Engineer: The target is a BrnT family toxin from Synechococcales: MQDLEFEWDERKSNQVFEERCFDFGFAAEAFLDPQAVHPPGSRSYVGEDRFRLYGQARGRLLIVVYTRREGRIRIITAWKANSRDVQTHARWILAEGNIKPGLDPL

The starting nanobody, numbered sequentially along its chain, is: QVQLVESGGRLVQTGGSLRLSCAASGDTSSIYTMGWFRQAPGKEREFVAAINWKDDSTYYADSVAGRFTISRDNAKNTVALQMNSLKPEDTAIYYCAAWGFLSRSSLRFYWGQGTQVTVSS

The predicted pose of the binder on its target:
Amino acid sequence: MQDLEFEWDERKSNQVFEERCFDFGFAAEAFLDPQAVHPPGSRSYVGEDRFRLYGQARGRLLIVVYTRREGRIRIITAWKANSRDVQTHARWILAEGNIKPGLDPL
Amino acid sequence: QVQLVESGGRLVQTGGSLRLSCAASGDTSSIYTMGWFRQAPGKEREFVAAINWKDDSTYYADSVAGRFTISRDNAKNTVALQMNSLKPEDTAIYYCAAWGFLSRSSLRFYWGQGTQVTVSS
């Protein structure tokens, strides 16, 4: 069974909650979306690779920026999908149906 | 540490009904959401339903909305999934799941062992 543990900076999560009306506990649910996509385009900053997830949490598409640390997923930031994010997710979903491309997020 | 144990899976006919139950034990005070996922043979695990422990709000996958109902019993740390109008496509192993805060800034996702539901034509 998958061992999914999450961590984050509490102050950043509280800031997102105040600005966006959700916190990183909610954002973690996007990792359980079976249609979640992880488009390439990660970059290292301060020695850590960062990744993007496009996944739904309770019917709301989120973009979650994260890194991996010692068997945990560290959520760095998250936001609700804008129109470009929705298009990127839709294109990747179509590719996943028959093609699992290494295409960069759009 | 949280342990989840499912029960109630069995063979039923198309159009029938079935009730699954999941009991949580251990450090259950940290749980804030419980729910159900399912996995059919050769497919990825998919979300079915969830209930928020704080306000009892519920959430359903489109494929089961209107047919399945999730509920809970706080006194027993138990959630139930009432499944009506069952279809062969509902055949799967059903897993209980829970989200538990480890701290203000971390959480862990817990899984049960699964219970088999088979819907025959």

Analyst: All structures and binding effects here are predicted rather than measured.

Engineer: Does Y59Q+L102S+S105L tend to improve or spoil binding?

Analyst: It is predicted to spoil it badly. Originally, Y59 in CDR2 hydrogen-bonds to the backbone of target R58 and G59. In CDR3, L102 rests against target E5, and S105 pairs backbones with target W8. The variant has no reliable pose, so no single replacement can be blamed.

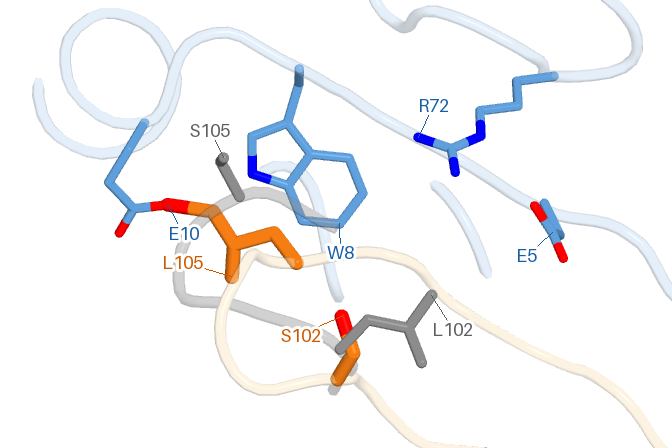
S105L and L102S near target E5, W8 and E10, with old side chains gray, new ones orange and target residues blue. Each close-up shows one of several predicted models, with close polar atoms joined by dashes; the discussion ignores those that don't recur across predictions.

Engineer: Would S106I+L107E hurt the binder's grip?

Analyst: Yes, binding is expected to weaken. In CDR3, S106 touches target E7, while L107 pairs backbones with target F6 and lies against F6, W8 and G25. The new pose is uncertain, but a charge probably suits that aromatic patch poorly.

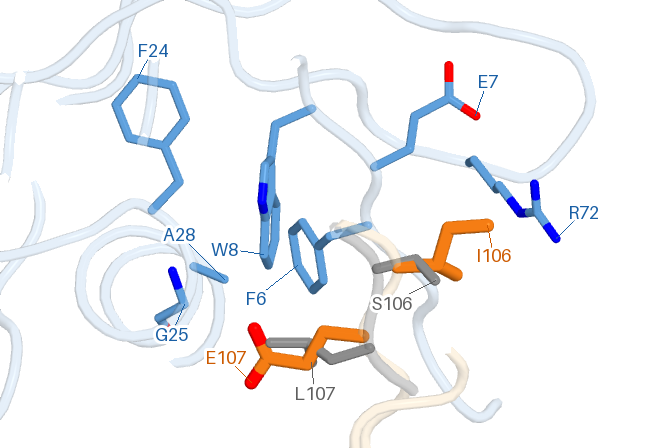
L107E and S106I near target F6, E7 and W8.

Engineer: Does M34V+R104S+F109V strengthen or weaken the complex?

Analyst: Neither, by prediction. CDR1 position 34 has no steady contact either way. In CDR3, S104 trades arginine's salt bridge to target E10 for a hydrogen bond. V109 loses side-chain contact with target L4 and L32 but keeps its backbone bond to L4.

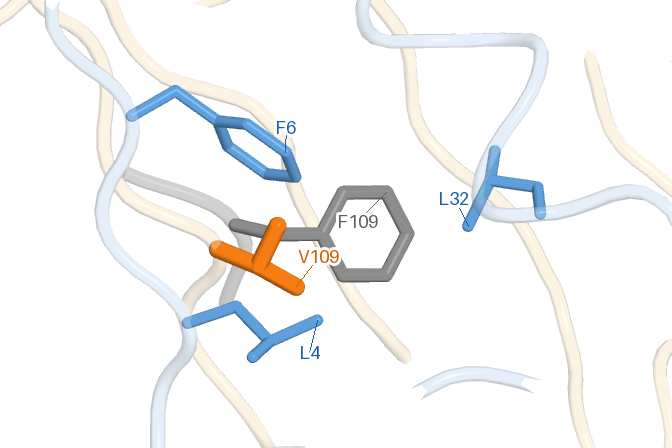
F109V near target L4, F6 and L32.

Engineer: Is L107I+F109A likely to make the binder stickier?

Analyst: No, likely far less sticky. Both positions originally pair with the target strand, at F6 and L4, and the variant cannot be placed confidently. Isoleucine branches close to the backbone and may fit poorly, but it isn't tested alone.

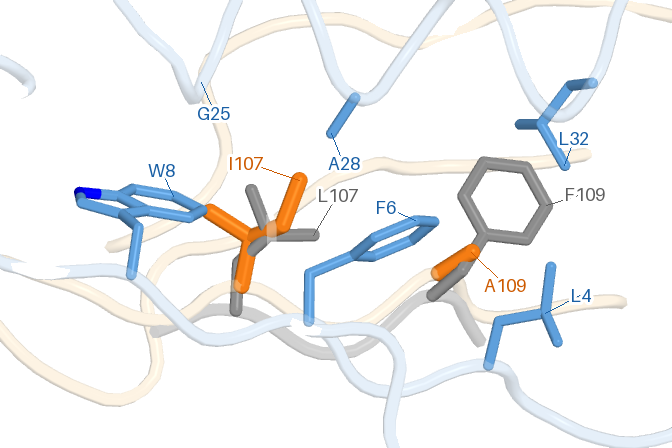
L107I and F109A near target L4, F6, W8 and L32.

Engineer: Should I prioritize N52Y+F101Y+S106R?

Analyst: Yes, predicted binding rises, and this becomes the parent. In CDR2, N52 only grazes target R58, whereas Y52 lies against it and forms a hydrogen bond. CDR3's Y101 keeps the contact with target W8. R106 still touches target E7 and adds a salt bridge to E5, plausibly suiting this acidic strand despite target R72 nearby. The credit can't be divided.

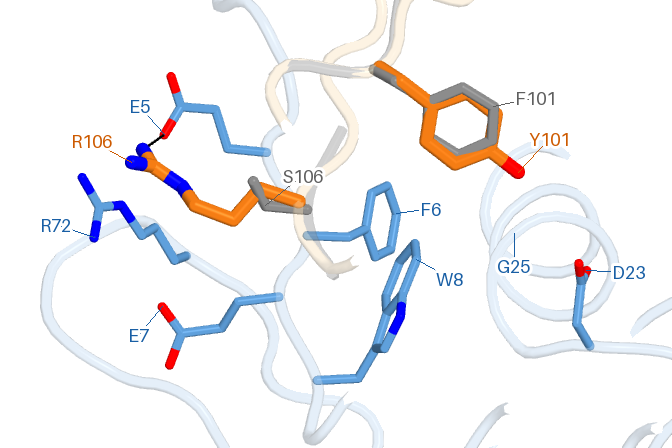
S106R and F101Y near target E5, E7, W8 and R72.

Engineer: Does R108K+F109A tend to help or harm binding?

Analyst: It tends to harm it in the predictions. Like arginine, K108 in CDR3 touches target D3 and E5. A109 keeps the backbone bond but gives up phenylalanine's contacts with target L4, F6, A28 and L32. Either change could be responsible.

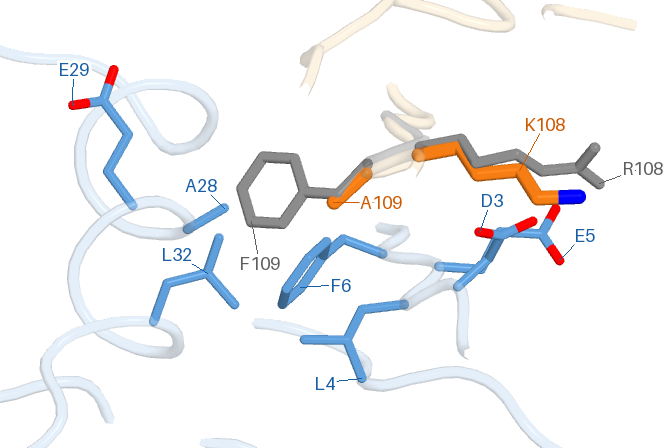
F109A and R108K near target D3, L4, E5 and L32.

Engineer: Would Y101E+R108I loosen the grip?

Analyst: Yes, the modelled grip weakens. E101 loses tyrosine's contact with target W8. I108 still touches target D3 and E5 but has no charge to complement them. Making CDR3 more negative probably works against this acidic surface.

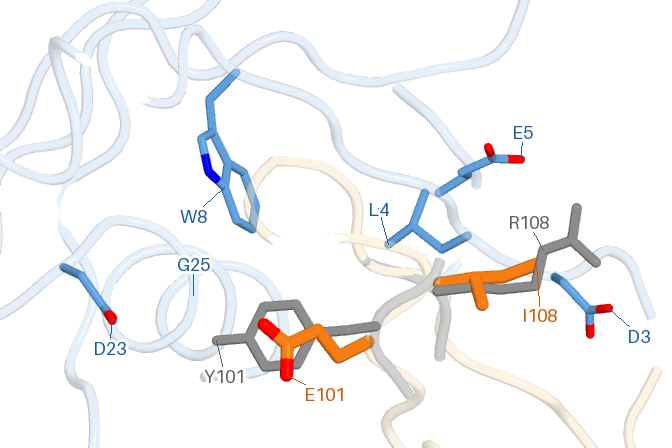
R108I and Y101E near target D3, E5 and W8.

Engineer: Is the complex stronger or weaker with R104G+R106E?

Analyst: Much weaker, as computed. G104 loses the salt bridge to target E10 and hardly reaches the surface. E106 gains a bridge to target R72, but loses the one to E5 and puts a negative charge beside E7. Satisfying R72 apparently cannot make up for these changes.

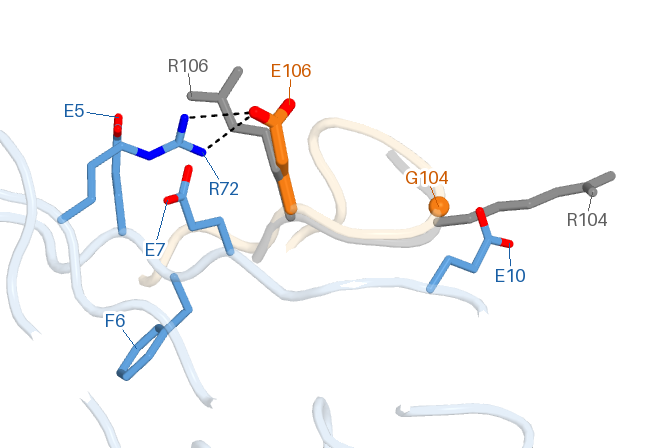
R106E and R104G near target E5, E7, E10 and R72.

Engineer: Is G100A+F109V likely to be stickier?

Analyst: No, likely unchanged. CDR3 position 100 makes no lasting contact before or after. V109 keeps the backbone bond and touches target L4, while dropping F6, A28 and L32. Again, the aromatic ring seems dispensable.

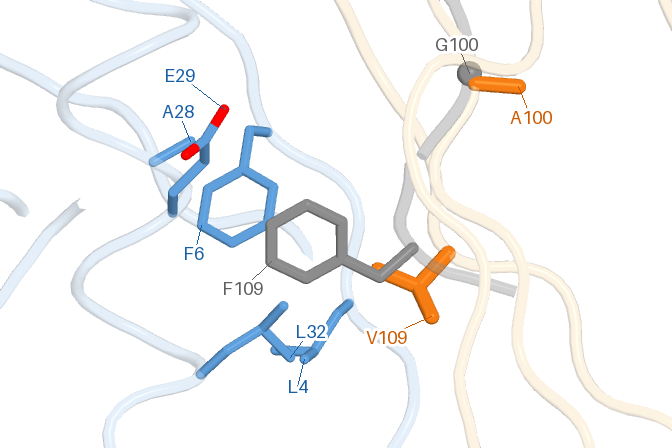
F109V and G100A near target L4, F6 and L32.

Engineer: Does Y101F+R104N deserve priority?

Analyst: No, predicted binding falls. F101 still meets target W8, while N104 exchanges the salt bridge to target E10 for a hydrogen bond and loses a backbone bond to W8. The lost charge may matter, though serine was tolerated there in an earlier combination.

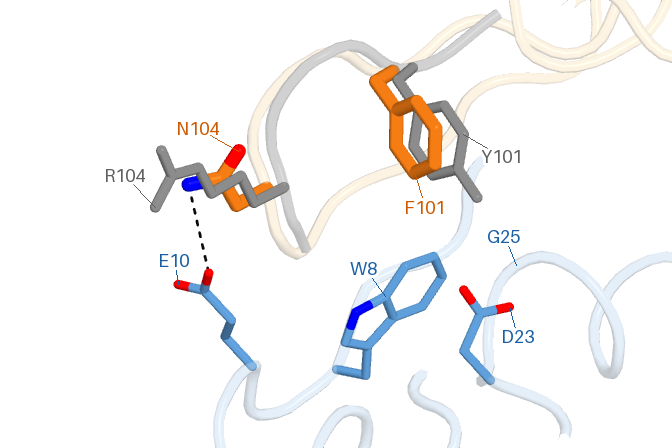
R104N and Y101F near target W8 and E10.

Engineer: Does S105G+R108L tend to improve binding or spoil it?

Analyst: It is expected to spoil it severely. The parent's S105 sits against target W8 and E10, and R108 against D3 and E5. No dependable pose emerges. Glycine might loosen the paired backbone, and leucine removes a charge facing acidic residues.

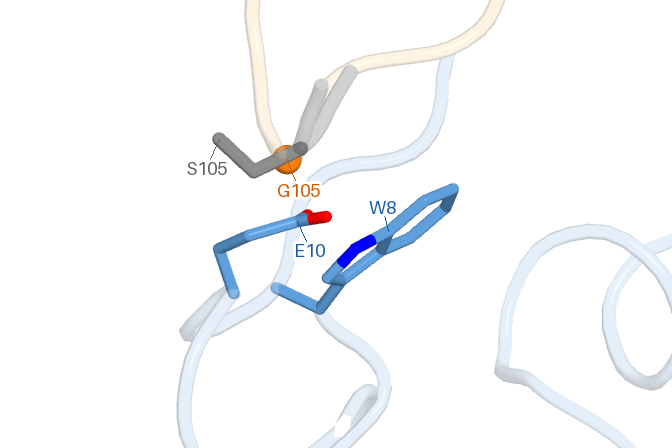
S105G near target W8 and E10.

Engineer: Would W99L+L107M hurt the grip?

Analyst: No, the predicted grip improves greatly, making this the parent. In CDR3, W99 touches target L32, whereas L99 touches G25. M107 keeps the backbone bond to target F6 and the W8 contact, shifting its side chain from F6 toward G25. Binder Y32 in CDR1 also gains a hydrogen bond to target D23, though Y101 leaves W8. A smaller residue and a flexible one may together let the loops settle better.

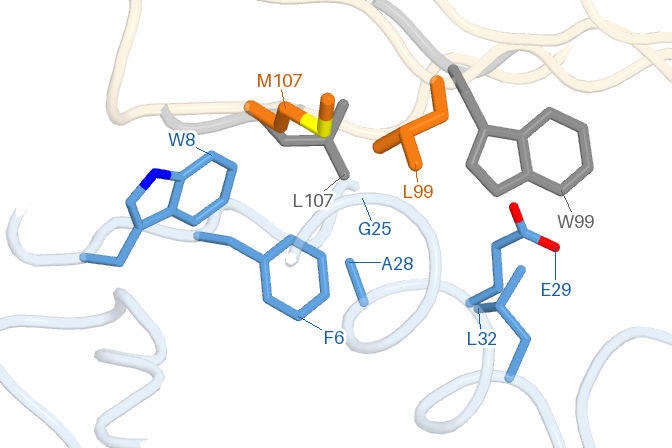
L107M and W99L near target F6, W8, G25 and L32.

Engineer: Does Y52E+S105L strengthen or weaken the complex?

Analyst: It weakens the modelled complex. E52 forms a salt bridge with target R58 but loses tyrosine's hydrogen bond and contact with target E29. L105 keeps its backbone bond to target W8, yet its side chain now touches only E10. A new salt bridge is evidently no guarantee of a gain.

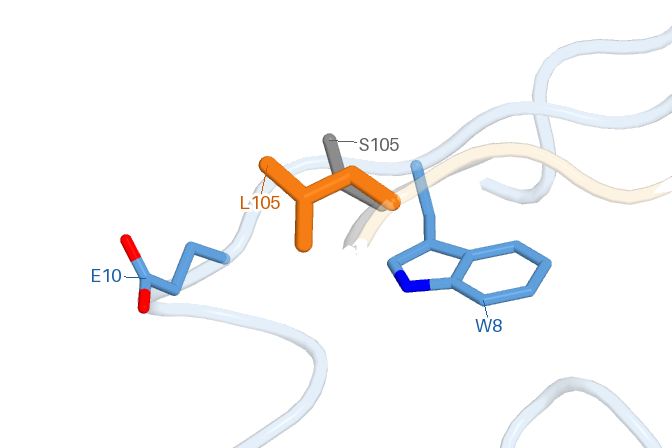
S105L near target W8 and E10.

Engineer: Is R106S+M107L likely to add stickiness?

Analyst: No, it is likely far less sticky. Both positions return to their starting residues. S106 loses the salt bridge to target E5, L107 shifts from target G25 toward F6 and A28, and binder Y32 lets go of target D23. This supports R106 and M107 as a pair, without separating them.

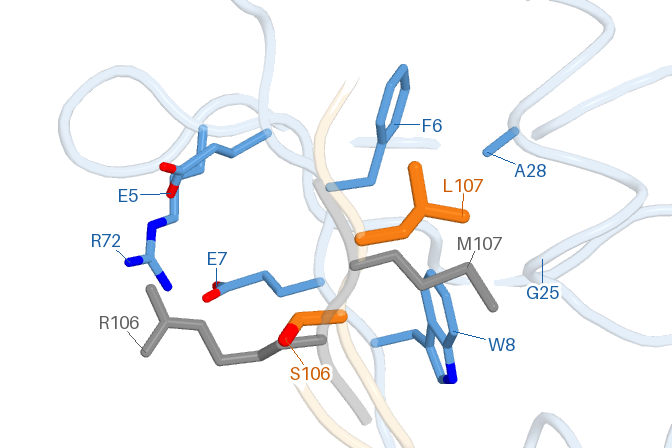
M107L and R106S near target E5, F6, W8 and G25.

Engineer: Should I prioritize making T33M+F109A?

Analyst: Yes, computed binding rises, and it becomes the parent. CDR1 position 33 only brushes target E29 either way. A109 sheds its side-chain contacts but keeps the backbone bond to target L4. Binder L99 now reaches target E29 and L32, and framework F37 reaches target P34, while binder Y32 leaves target D23. L99 may use the space the ring vacates. F109A also appears in weaker variants, so its effect may depend on its neighbours.

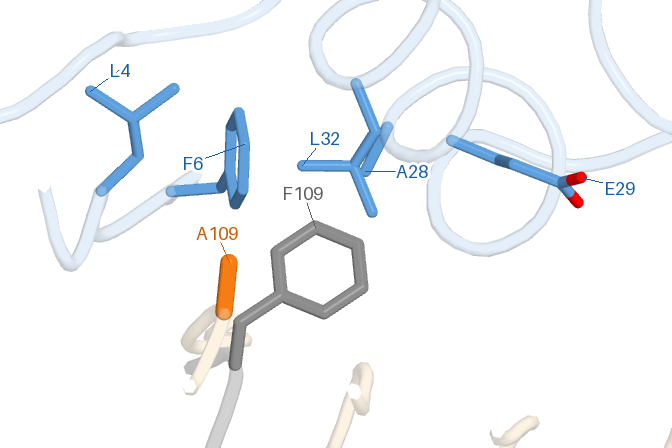
F109A near target L4, F6, A28 and L32.

Engineer: Does Y59M+Y110F tend to improve or spoil things?

Analyst: It seems to do neither in the predictions. M59 keeps contact with target R58 but loses G59, and CDR3 position 110 skims target D3 with either ring. The parent stays.

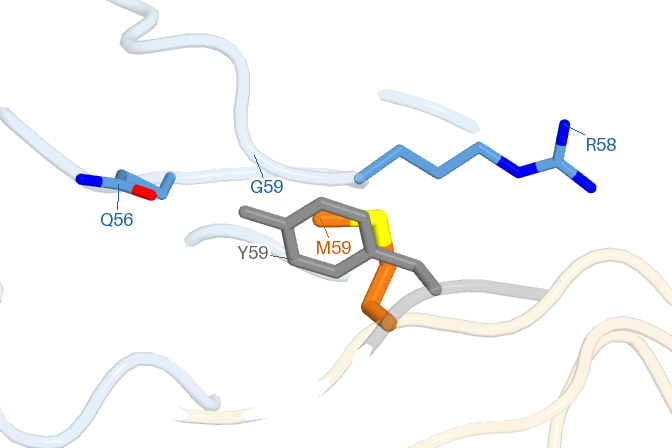
Y59M near target Q56, R58 and G59.

Engineer: Would D55L+S57D hurt the hold on the target?

Analyst: No, predicted binding holds steady. In CDR2, L55 gives up the salt bridge to target R58, while D57 forms one in place of serine's hydrogen bond. The charge effectively moves along the loop, and the parent stays.

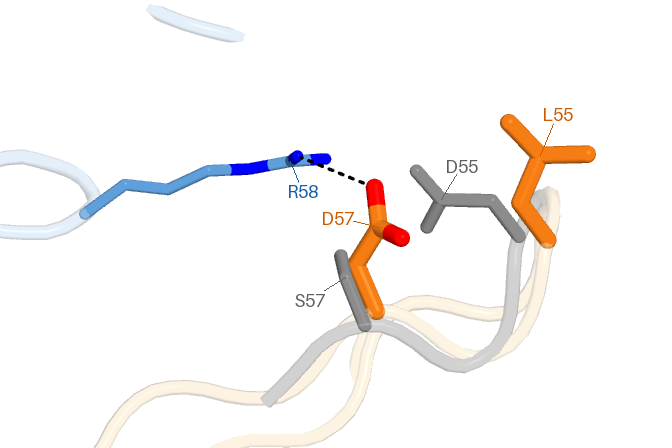
S57D and D55L near target R58.

Engineer: Which design is best overall?

Analyst: The one carrying T33M+N52Y+W99L+F101Y+S106R+L107M+F109A, predicted to bind far better than the start, with a confidently modelled interface: QVQLVESGGRLVQTGGSLRLSCAASGDTSSIYMMGWFRQAPGKEREFVAAIYWKDDSTYYADSVAGRFTISRDNAKNTVALQMNSLKPEDTAIYYCAALGYLSRSRMRAYWGQGTQVTVSS

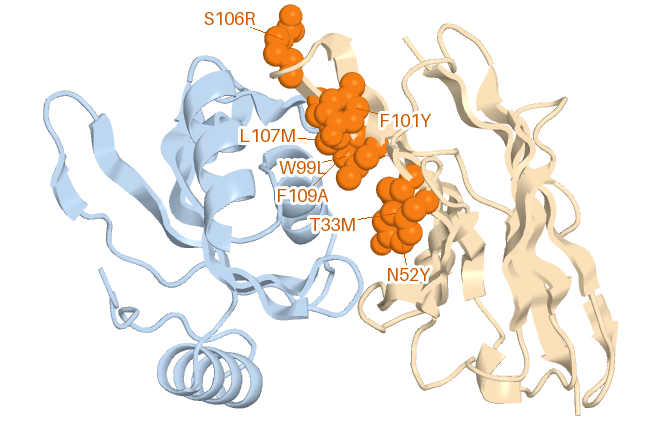
The final complex, with the target pale blue, the binder pale orange and the changed side chains as orange spheres.

Engineer: What does this target want from a binder?

Analyst: The predictions favor a CDR3 that runs along the target strand, with binder positions 105, 107 and 109 pairing backbones with target W8, F6 and L4. They favor serine at 105 and flexible, nonpolar methionine at 107, together with leucine at 99 and an aromatic ring at 101. Position 109 can be small in that setting. Arginines at 104, 106 and 108 complement target E10, E5 and D3.

In CDR2, they favor tyrosine at 52, spanning target E29 and R58, with an aspartate at 55 or 57 facing R58. Binder framework residues F37, R45, Y95 and W111 cover target L32, P34 and M1. They disfavor combinations that put glutamate into CDR3, replace S105 or R108, or place isoleucine at 107, although none of these changes is tested alone.